Client: The target is a thermonuclease family protein from Actinomycetes, possibly a single domain of it: MVEVISGDTVVLDVDGVDTTIKIIGIKAPDHESSDDRERCLGKKSAEHLRSALGNNGVEIFFHEGQPRTDKDGNTRAALTAPFGLSDHVGAEQIRAGWATRIKSPPRTPDSIHPEMFMQMTAEDEARARGVGVWDPQQCR

The starting design is an 84-residue minibinder: MNFEEIRQHLIKLVRKFLEAKGAYELAEKTVRQLQNAQNYPELFHVMMNLLDSPPAKKVMSKKEREKMEDKVLQIMFGDPDALN

The predicted pose of the binder on its target:
Amino acid sequence: MVEVISGDTVVLDVDGVDTTIKIIGIKAPDHESSDDRERCLGKKSAEHLRSALGNNGVEIFFHEGQPRTDKDGNTRAALTAPFGLSDHVGAEQIRAGWATRIKSPPRTPDSIHPEMFMQMTAEDEARARGVGVWDPQQCR
Amino acid sequence: MNFEEIRQHLIKLVRKFLEAKGAYELAEKTVRQLQNAQNYPELFHVMMNLLDSPPAKKVMSKKEREKMEDKVLQIMFGDPDALN
Repeated sequence: MVEVISGDTVVLDVDGVDTTIKIIGIKAPDHESSDDRERCLGKKSAEHLRSALGNNGVEIFFHEGQPRTDKDGNTRAALTAPFGLSDHVGAEQIRAGWATRIKSPPRTPDSIHPEMFMQMTAEDEARARGVGVWDPQQCR
Repeated sequence: MNFEEIRQHLIKLVRKFLEAKGAYELAEKTVRQLQNAQNYPELFHVMMNLLDSPPAKKVMSKKEREKMEDKVLQIMFGDPDALN
């Protein structure tokens, strides 16, 4: 069962337990922000993730050798949508302009992880196309 | 930063660390490899291969190579505001 909490956070049934998963390496705008523009962007980001996941099964993957929690105690995992959506849901959120890469001090799981290179490329593409959070007219 | 900006920062880092040790041929070779890199994994691998290479170990201590590695990680994955 998938429930989308935000553009970077879902609740999944993992071995019979509802588990909150933050997608590794990405950060969505805060859909509960006091800033009107950020709140609007955050809601659109969450809707984009819901649409990308649909009603299909969603799988998580914990990369070998990576801590399963970030410095703030959040469970971090890669998210895949195996039935024709994407093997790399986090990179696709970034490519569509609805999340950005987490930038942290060196050697932390928030910024150094197996999906980091594709996320860097996705962010370059989103920024160059001026979509989502990179569009100054969005949520205006 | 985008890919080209990151490439240029890595080139400056290579020149800073290796030319300070008089390792001009190693610096030039590494710069050419960075200039030929076509994606982020290749940029990263050029730098990691340099730091693990016998010529780099000959001119830089382990502590100096670790410091250079931390700067590579900061350039590629860190907060752009913290690069300088």

How does it sit on the target?

Consultant: All structures and outcomes here are model predictions, so experiments might show different effects on binding. Every residue I mention above 100 is the target's, and the rest are the binder's.

The binder mainly uses two helices. On helix 3, Tyr40, Pro41 and Phe44 gather around the target's Phe117, with Tyr40 also touching Met120 and hydrogen bonding to Asp124. On helix 5, Phe77 lies against Ile112, Met116, Phe117 and Met120, and Met76 also meets Met120. Leu73 and Gln74 rest on the target loop at Pro106, while Glu69 and Asp70 form salt bridges with Arg107. From helix 1, the backbone of Phe3 hydrogen bonds to Asp124.

Client: The first trial is Phe3Tyr/Phe77Leu. How does it fare?

Consultant: Predicted affinity is about the same, so the starting design remains the running best. Tyr3 keeps the backbone bond to Asp124. The smaller Leu77 holds Met116 and reaches Ser111, but leaves Ile112, Phe117 and Met120, while Tyr40 picks up Thr121. The two changes could each be neutral or could offset one another.

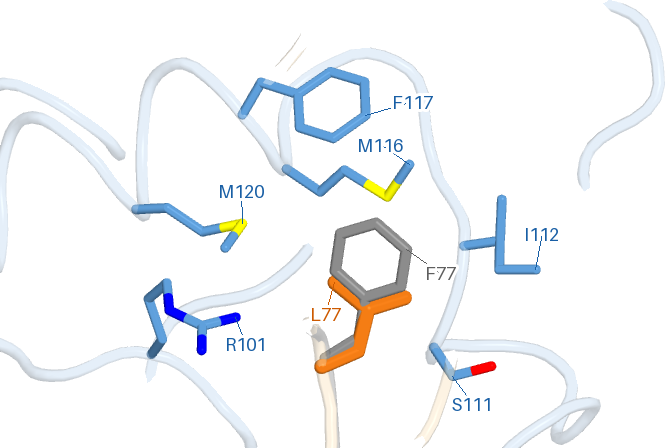
Phe77Leu near target Ser111, Ile112, Met116, Phe117 and Met120, with the old side chain gray, the new one orange and target residues blue. Only one of the repeated predictions is pictured each time, with dashes for its possible hydrogen bonds; the text follows the consensus of the predictions, so the two can differ.

Client: What about Phe3His/Glu69Gln?

Consultant: It comes out far ahead in the prediction and becomes the running best, carrying both changes forward. His3 retains the bond to Asp124. Neutral Gln69 gives up the Arg107 salt bridge and settles against Pro109, as do Phe44 and Met48, and Tyr40 gains Thr121. Asp70 loses its own salt bridge, and Gln74 leaves Pro106. Packing around Pro109 may be worth more than the charge pairs, though this trial alone cannot separate the changes.

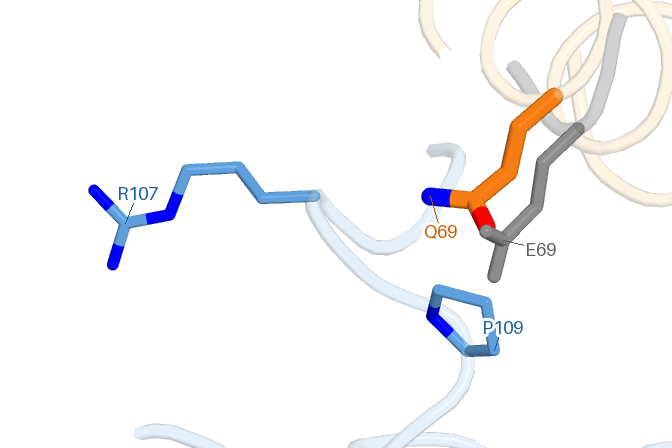
Glu69Gln with target Arg107 and Pro109.

Client: What does Tyr40Glu/Gly78Arg do?

Consultant: Predicted affinity decreases sharply. The variant cannot be placed reliably on the target, so its contacts are unknown. Tyr40 covers Phe117, Met120, Thr121 and Asp124, and glutamate would remove that ring while bringing negative charge near Asp124. That is a plausible cause, but replacing flexible Gly78, in a loop grazing Lys103 and Pro105, could also contribute.

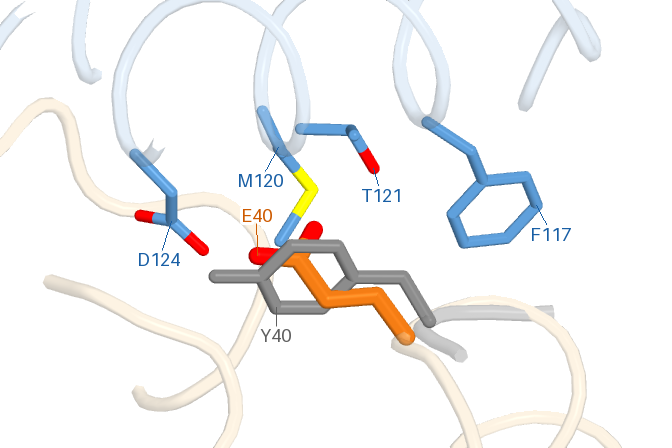
Tyr40Glu, laid onto the earlier design's pose, with target Phe117, Met120, Thr121 and Asp124.

Client: And Pro41Glu, on helix 3?

Consultant: It is far inferior by the score. Glu41 touches Phe117 just as proline does, so the contacts don't explain the drop. Possibly a carboxylate is costly beside that nonpolar ring, or proline's rigidity helps shape this part of the helix.

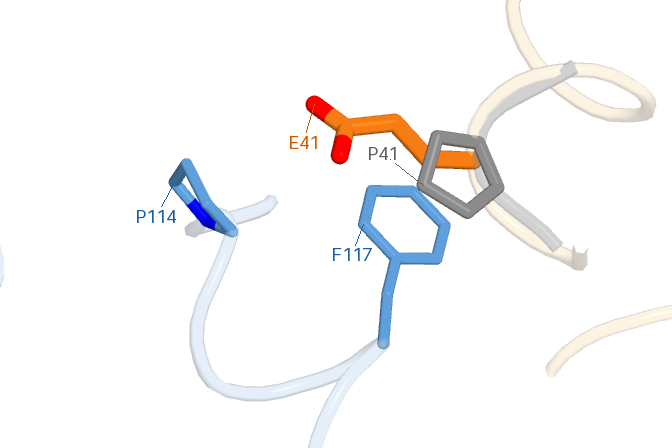
Pro41Glu with target Pro114 and Phe117.

Client: How does Gln69Arg compare with the running best?

Consultant: It comes out behind in the prediction. Arg69 still meets Pro109, but it adds length and positive charge near the loop bearing Arg107, which may suit that spot less than a neutral amide.

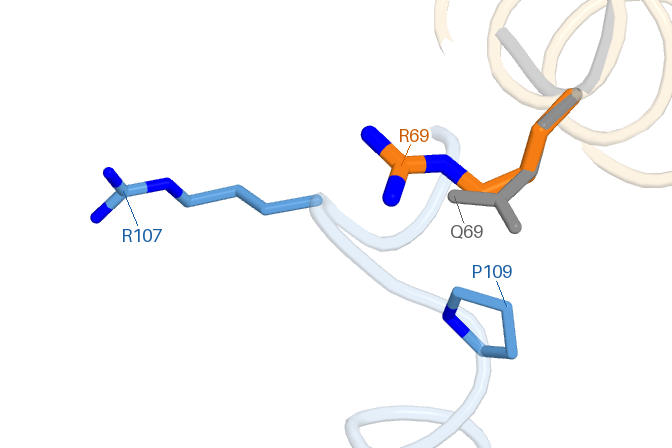
Gln69Arg with target Arg107 and Pro109.

Client: What happens with His45Ile/Gln69Glu?

Consultant: There is a large decrease in predicted affinity. Position 45 on helix 3 has no lasting target contact with either side chain. Glu69 stays on Pro109 without recovering its earlier salt bridge, and Phe77 loses Pro105. An unpaired charge against proline could be the problem, although an indirect effect of Ile45 cannot be excluded.

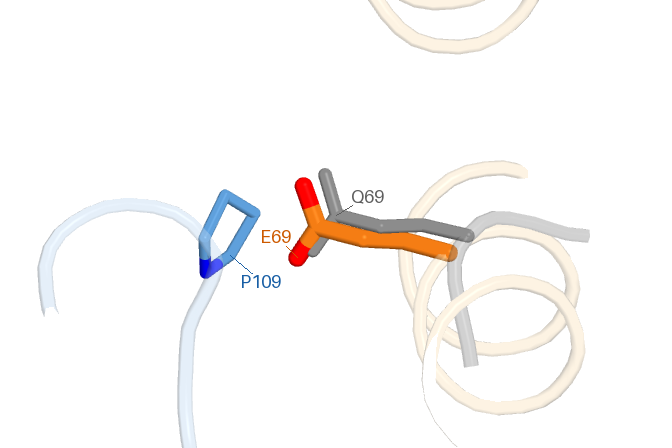
Gln69Glu beside target Pro109.

Client: And Phe77Ser alone?

Consultant: That falls far behind in the prediction. In the running best, Phe77 touches Pro105, Pro106, Ile112, Met116, Phe117 and Met120, and makes a backbone hydrogen bond to Arg101. With serine, no dependable binding arrangement emerges. A small polar side chain presumably cannot fill the hydrophobic space between the target's loop and helix.

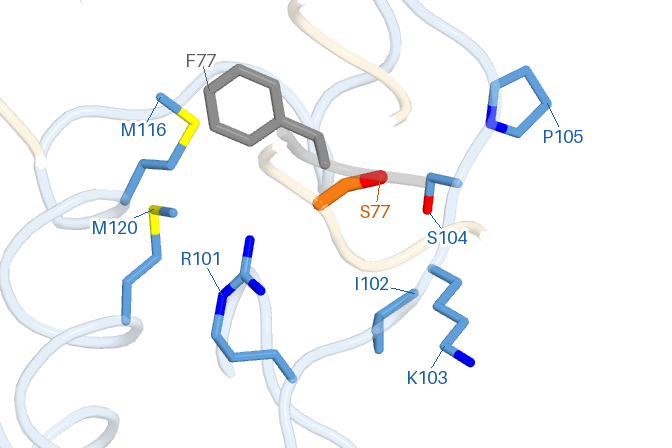
Phe77Ser with target Arg101, Pro105, Met116 and Met120.

Client: What about its neighbour, with Met76Ile?

Consultant: Predicted affinity decreases. Ile76 keeps the contact with Met120, but Tyr40 loses Thr121. Isoleucine branches close to the backbone and is less adaptable than methionine, so it may shift the nearby packing despite being hydrophobic too.

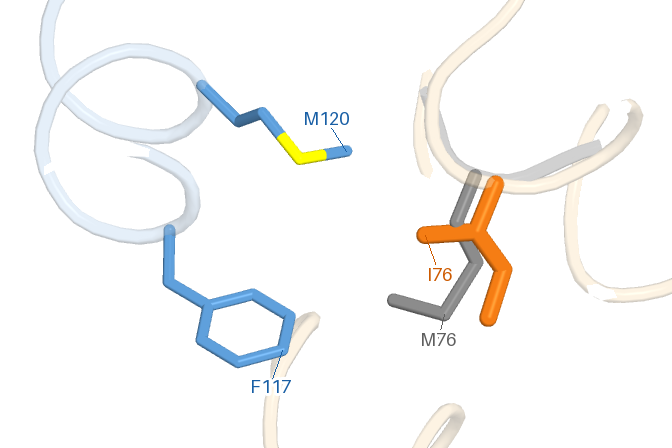
Met76Ile with target Phe117 and Met120.

Client: How does His3Phe turn out?

Consultant: Predicted affinity increases, making this the running best, with the original Phe3 restored and Gln69 retained. Both histidine and phenylalanine bond to Asp124 through the backbone, so that contact doesn't account for the gain. Phenylalanine might seat helix 1 better within the binder.

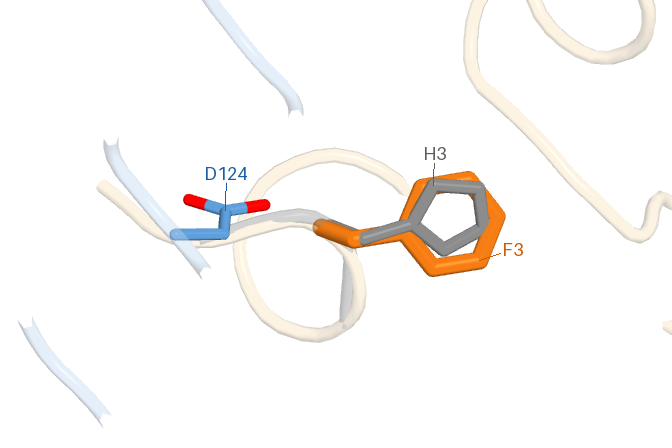
His3Phe beside target Asp124.

Client: What does Tyr40Trp give?

Consultant: A design that is much inferior by the score. Trp40 still touches Phe117, Met120 and Thr121 and hydrogen bonds to Asp124. Elsewhere, Phe3 loses its bond to Asp124, Met76 leaves Met120, and Phe77 loses the backbone bond it makes with Ser104 in the running best. The bulkier ring seems to fit at its neighbours' expense.

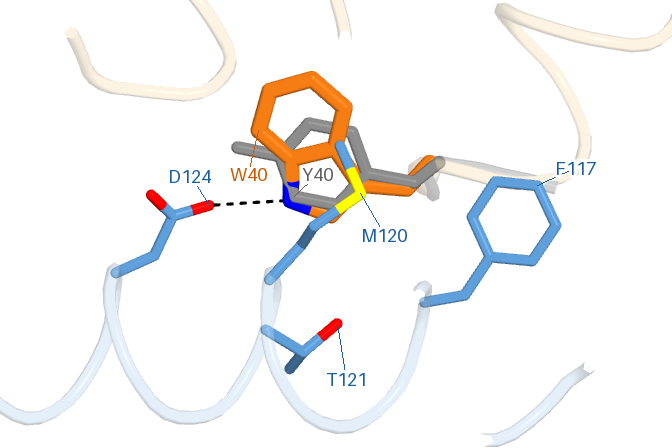
Tyr40Trp with target Phe117, Met120, Thr121 and Asp124.

Client: And Tyr40His?

Consultant: It lands far behind in the prediction. His40 reaches Phe117 and Met120 but loses Thr121 and Asp124, including the hydrogen bond. Phe77's backbone bond also moves from Ser104 to Arg101. Taken with tryptophan, this suggests that tyrosine has the size and reach to span both the nonpolar patch and the aspartate.

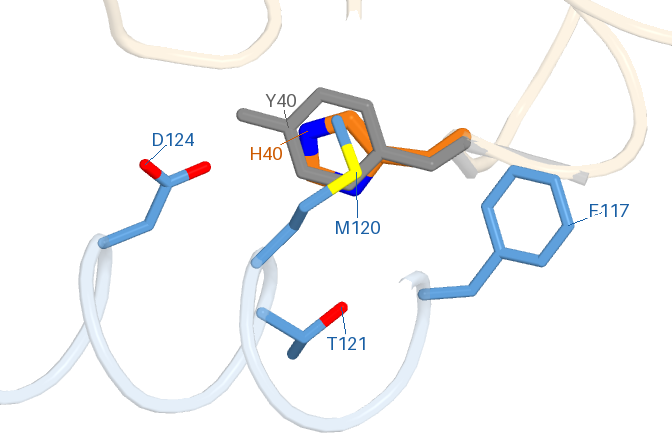
Tyr40His with target Phe117, Met120, Thr121 and Asp124.

Client: How does Gln69Leu do?

Consultant: It is inferior by the score. Leu69 keeps the Pro109 contact, while Phe77 trades its Ser104 bond for one to Arg101. Being uncharged is evidently not enough here. Glutamine may suit a partly exposed site, lying against proline while its amide stays in water.

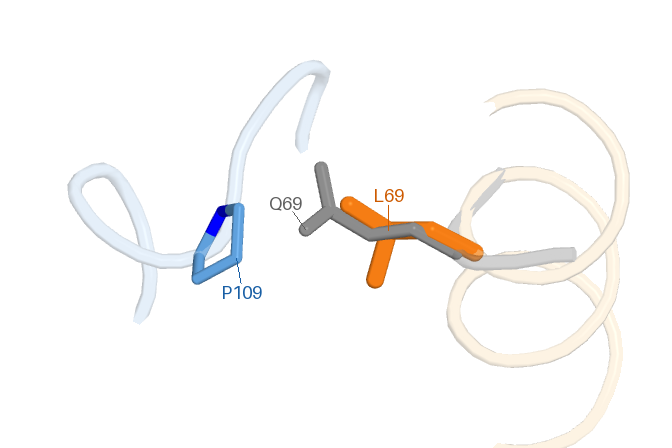
Gln69Leu beside target Pro109.

Client: What about Phe44Trp/Phe77Met?

Consultant: Predicted affinity decreases greatly. Trp44 keeps Phe117 but loses Pro109 and Ile112, and Met77 touches only Ser111 in place of phenylalanine's broad hydrophobic patch. Met48 and Gln69 leave Pro109, and Phe3 loses Asp124. Meanwhile, starting contacts return, including Asp70 with Arg107 and Gln74 with Pro106. The binder appears to slip toward its earlier seating, though neither change can be blamed alone.

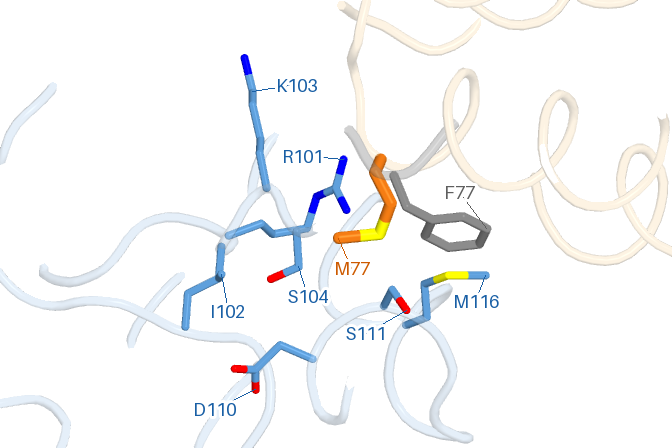
Phe77Met with target Arg101, Ser104, Ser111 and Met116.

Client: And Asn2His, in the binder's N-terminal loop?

Consultant: The prediction puts it behind the running best. Either side chain only brushes Asp124 and Arg127, but neighbouring Phe3 loses its bond to Asp124, and Phe77 switches from Ser104 to Arg101. A peripheral residue may matter by positioning the backbone beside it.

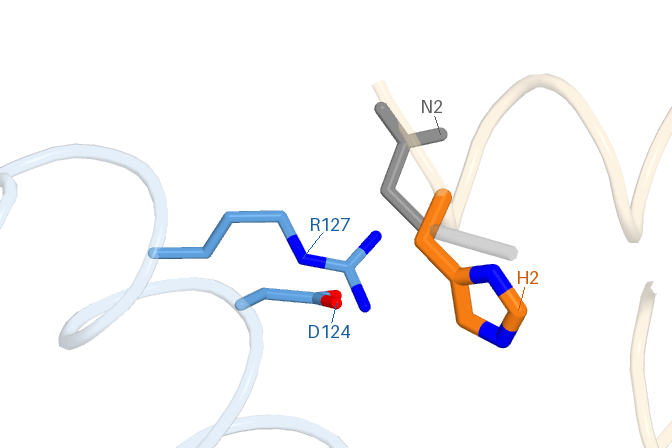
Asn2His with target Asp124 and Arg127.

Client: What does Met1Trp do?

Consultant: Predicted affinity decreases. Like methionine, Trp1 makes only glancing contact with Asp124 and Arg127, so the large ring adds no real packing. Met76 also loses Met120, though how that follows from a terminal change is unclear.

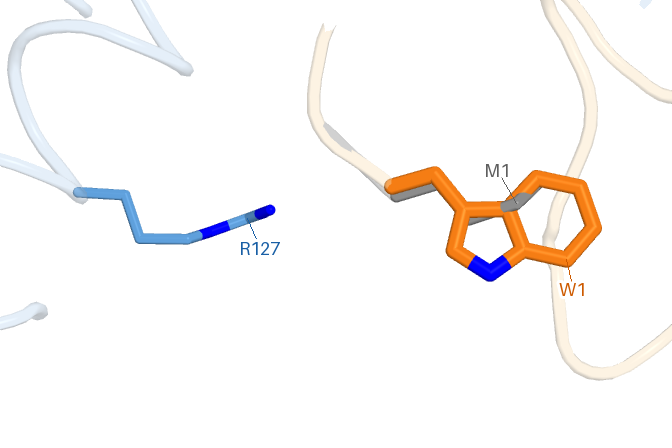
Met1Trp near target Arg127.

Client: How about His45Gln/Met47Gln?

Consultant: It comes out roughly level in the prediction, and the running best stays. Neither helix 3 position holds a steady target contact before or after, which may explain the tolerance. Phe77's bond to Ser104 disappears, suggesting that this bond is not decisive by itself.

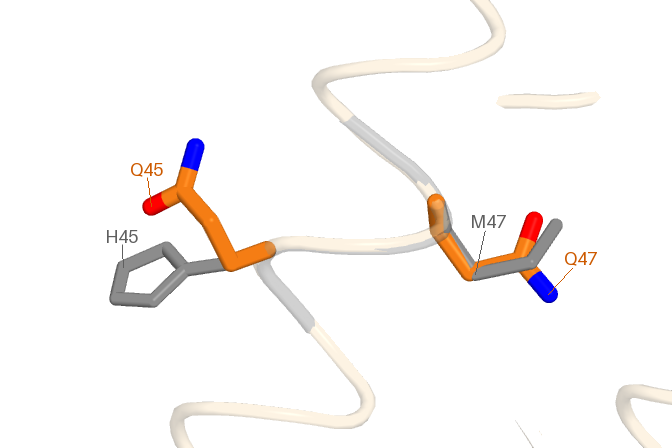
His45Gln/Met47Gln, with no target residue close enough to be drawn.

Client: What is the result of Phe44Gln?

Consultant: By the score, it is far inferior. Gln44 retains Phe117 but loses Pro109 and Ile112. The losses spread, with Met48 leaving Pro109, Leu73 leaving Thr108 and Met76 leaving Met120. The phenyl ring probably bridges the target's nonpolar residues and steadies both binder helices in a way an amide cannot.

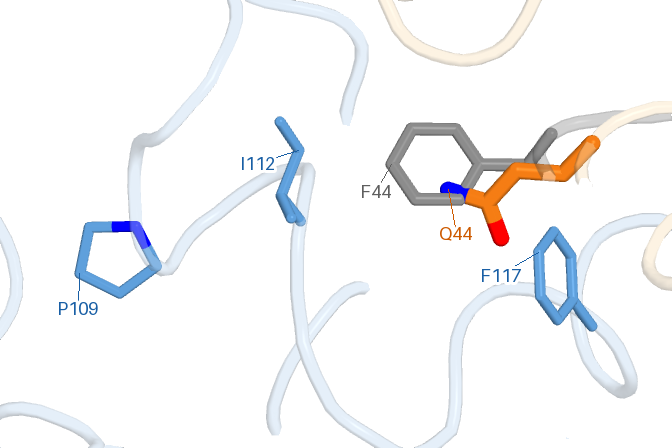
Phe44Gln with target Pro109, Ile112 and Phe117.

Client: And Met1Leu/Leu73Val?

Consultant: Predicted affinity decreases steeply. Leu1 remains at the fringe near Asp124 and Arg127. On helix 5, Val73 keeps Pro106 but loses Thr108, and Phe77 comes away from Ser104, Pro105 and Pro106. Valine is shorter and less suited to helices, making it the likelier cause, but the trial doesn't isolate it.

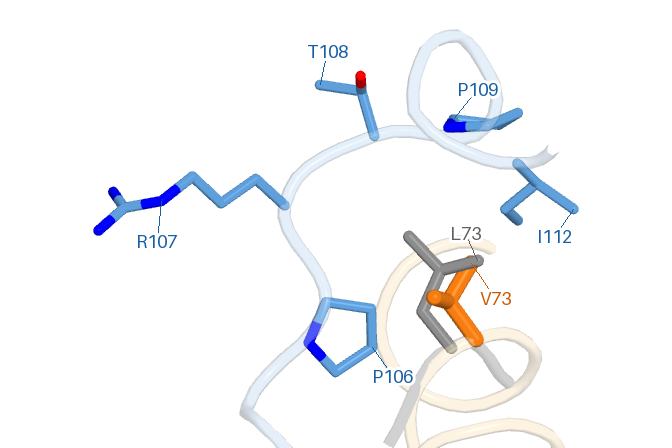
Leu73Val with target Pro106, Arg107, Thr108, Pro109 and Ile112.

Client: What happens with Met76Arg/Pro80Asp?

Consultant: The pair comes out far behind in the prediction. Its position on the target is too uncertain to assign contacts. Arginine puts a charge where Met76 lies against Met120, and aspartate replaces a rigid loop proline that skims Lys103. Either could disturb the fit around Phe77.

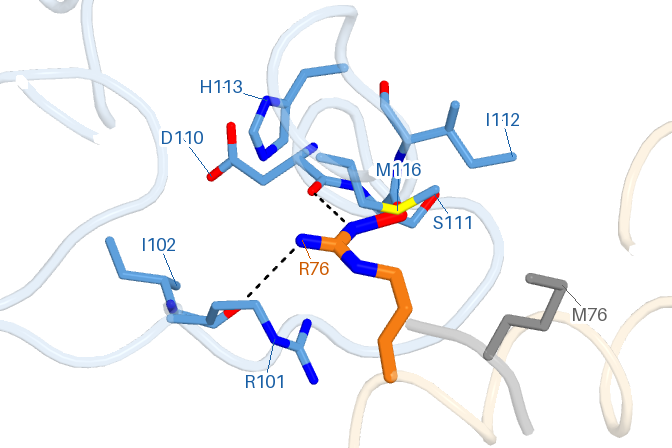
Met76Arg with target Arg101, Asp110, Ile112 and Met116.

Client: Which design is best overall?

Consultant: The one produced by His3Phe: MNFEEIRQHLIKLVRKFLEAKGAYELAEKTVRQLQNAQNYPELFHVMMNLLDSPPAKKVMSKKEREKMQDKVLQIMFGDPDALN

Because position 3 returns to phenylalanine, it differs from the start only by Glu69Gln. That single change therefore accounts for a large increase in predicted affinity, and the resulting interface is modelled with confidence.

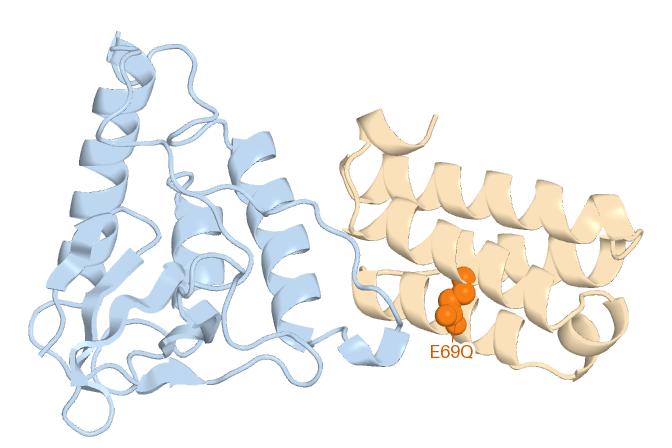
The final complex, with the target pale blue, the binder pale orange and the Glu69Gln side chain as orange spheres.

Client: So what does this target want from a binder?

Consultant: The predictions favor closely fitted hydrophobic packing from the target's Pro105, Pro106 and Pro109 across to Phe117 and Met120. On helix 3, they favor tyrosine at 40, which also hydrogen bonds to Asp124, proline at 41 and phenylalanine at 44, with Met48 adding contact to Pro109. On helix 5, they favor neutral, polar glutamine at 69, flexible methionine at 76 and probably leucine at 73. Position 77 calls for a sizeable hydrophobic side chain, with phenylalanine making the broadest contact, although leucine holds level in one paired trial. At position 3, phenylalanine is preferred to histidine.

The predictions disfavor charge at 41 or 69, polar replacements at 44 or 77, a larger or smaller ring at 40, and the bulkier residues tried at the N-terminus. Positions 45 and 47 tolerate glutamine together. The salt bridges to Arg107 need not be preserved, since the design with the highest predicted affinity gives them up and packs around Pro109.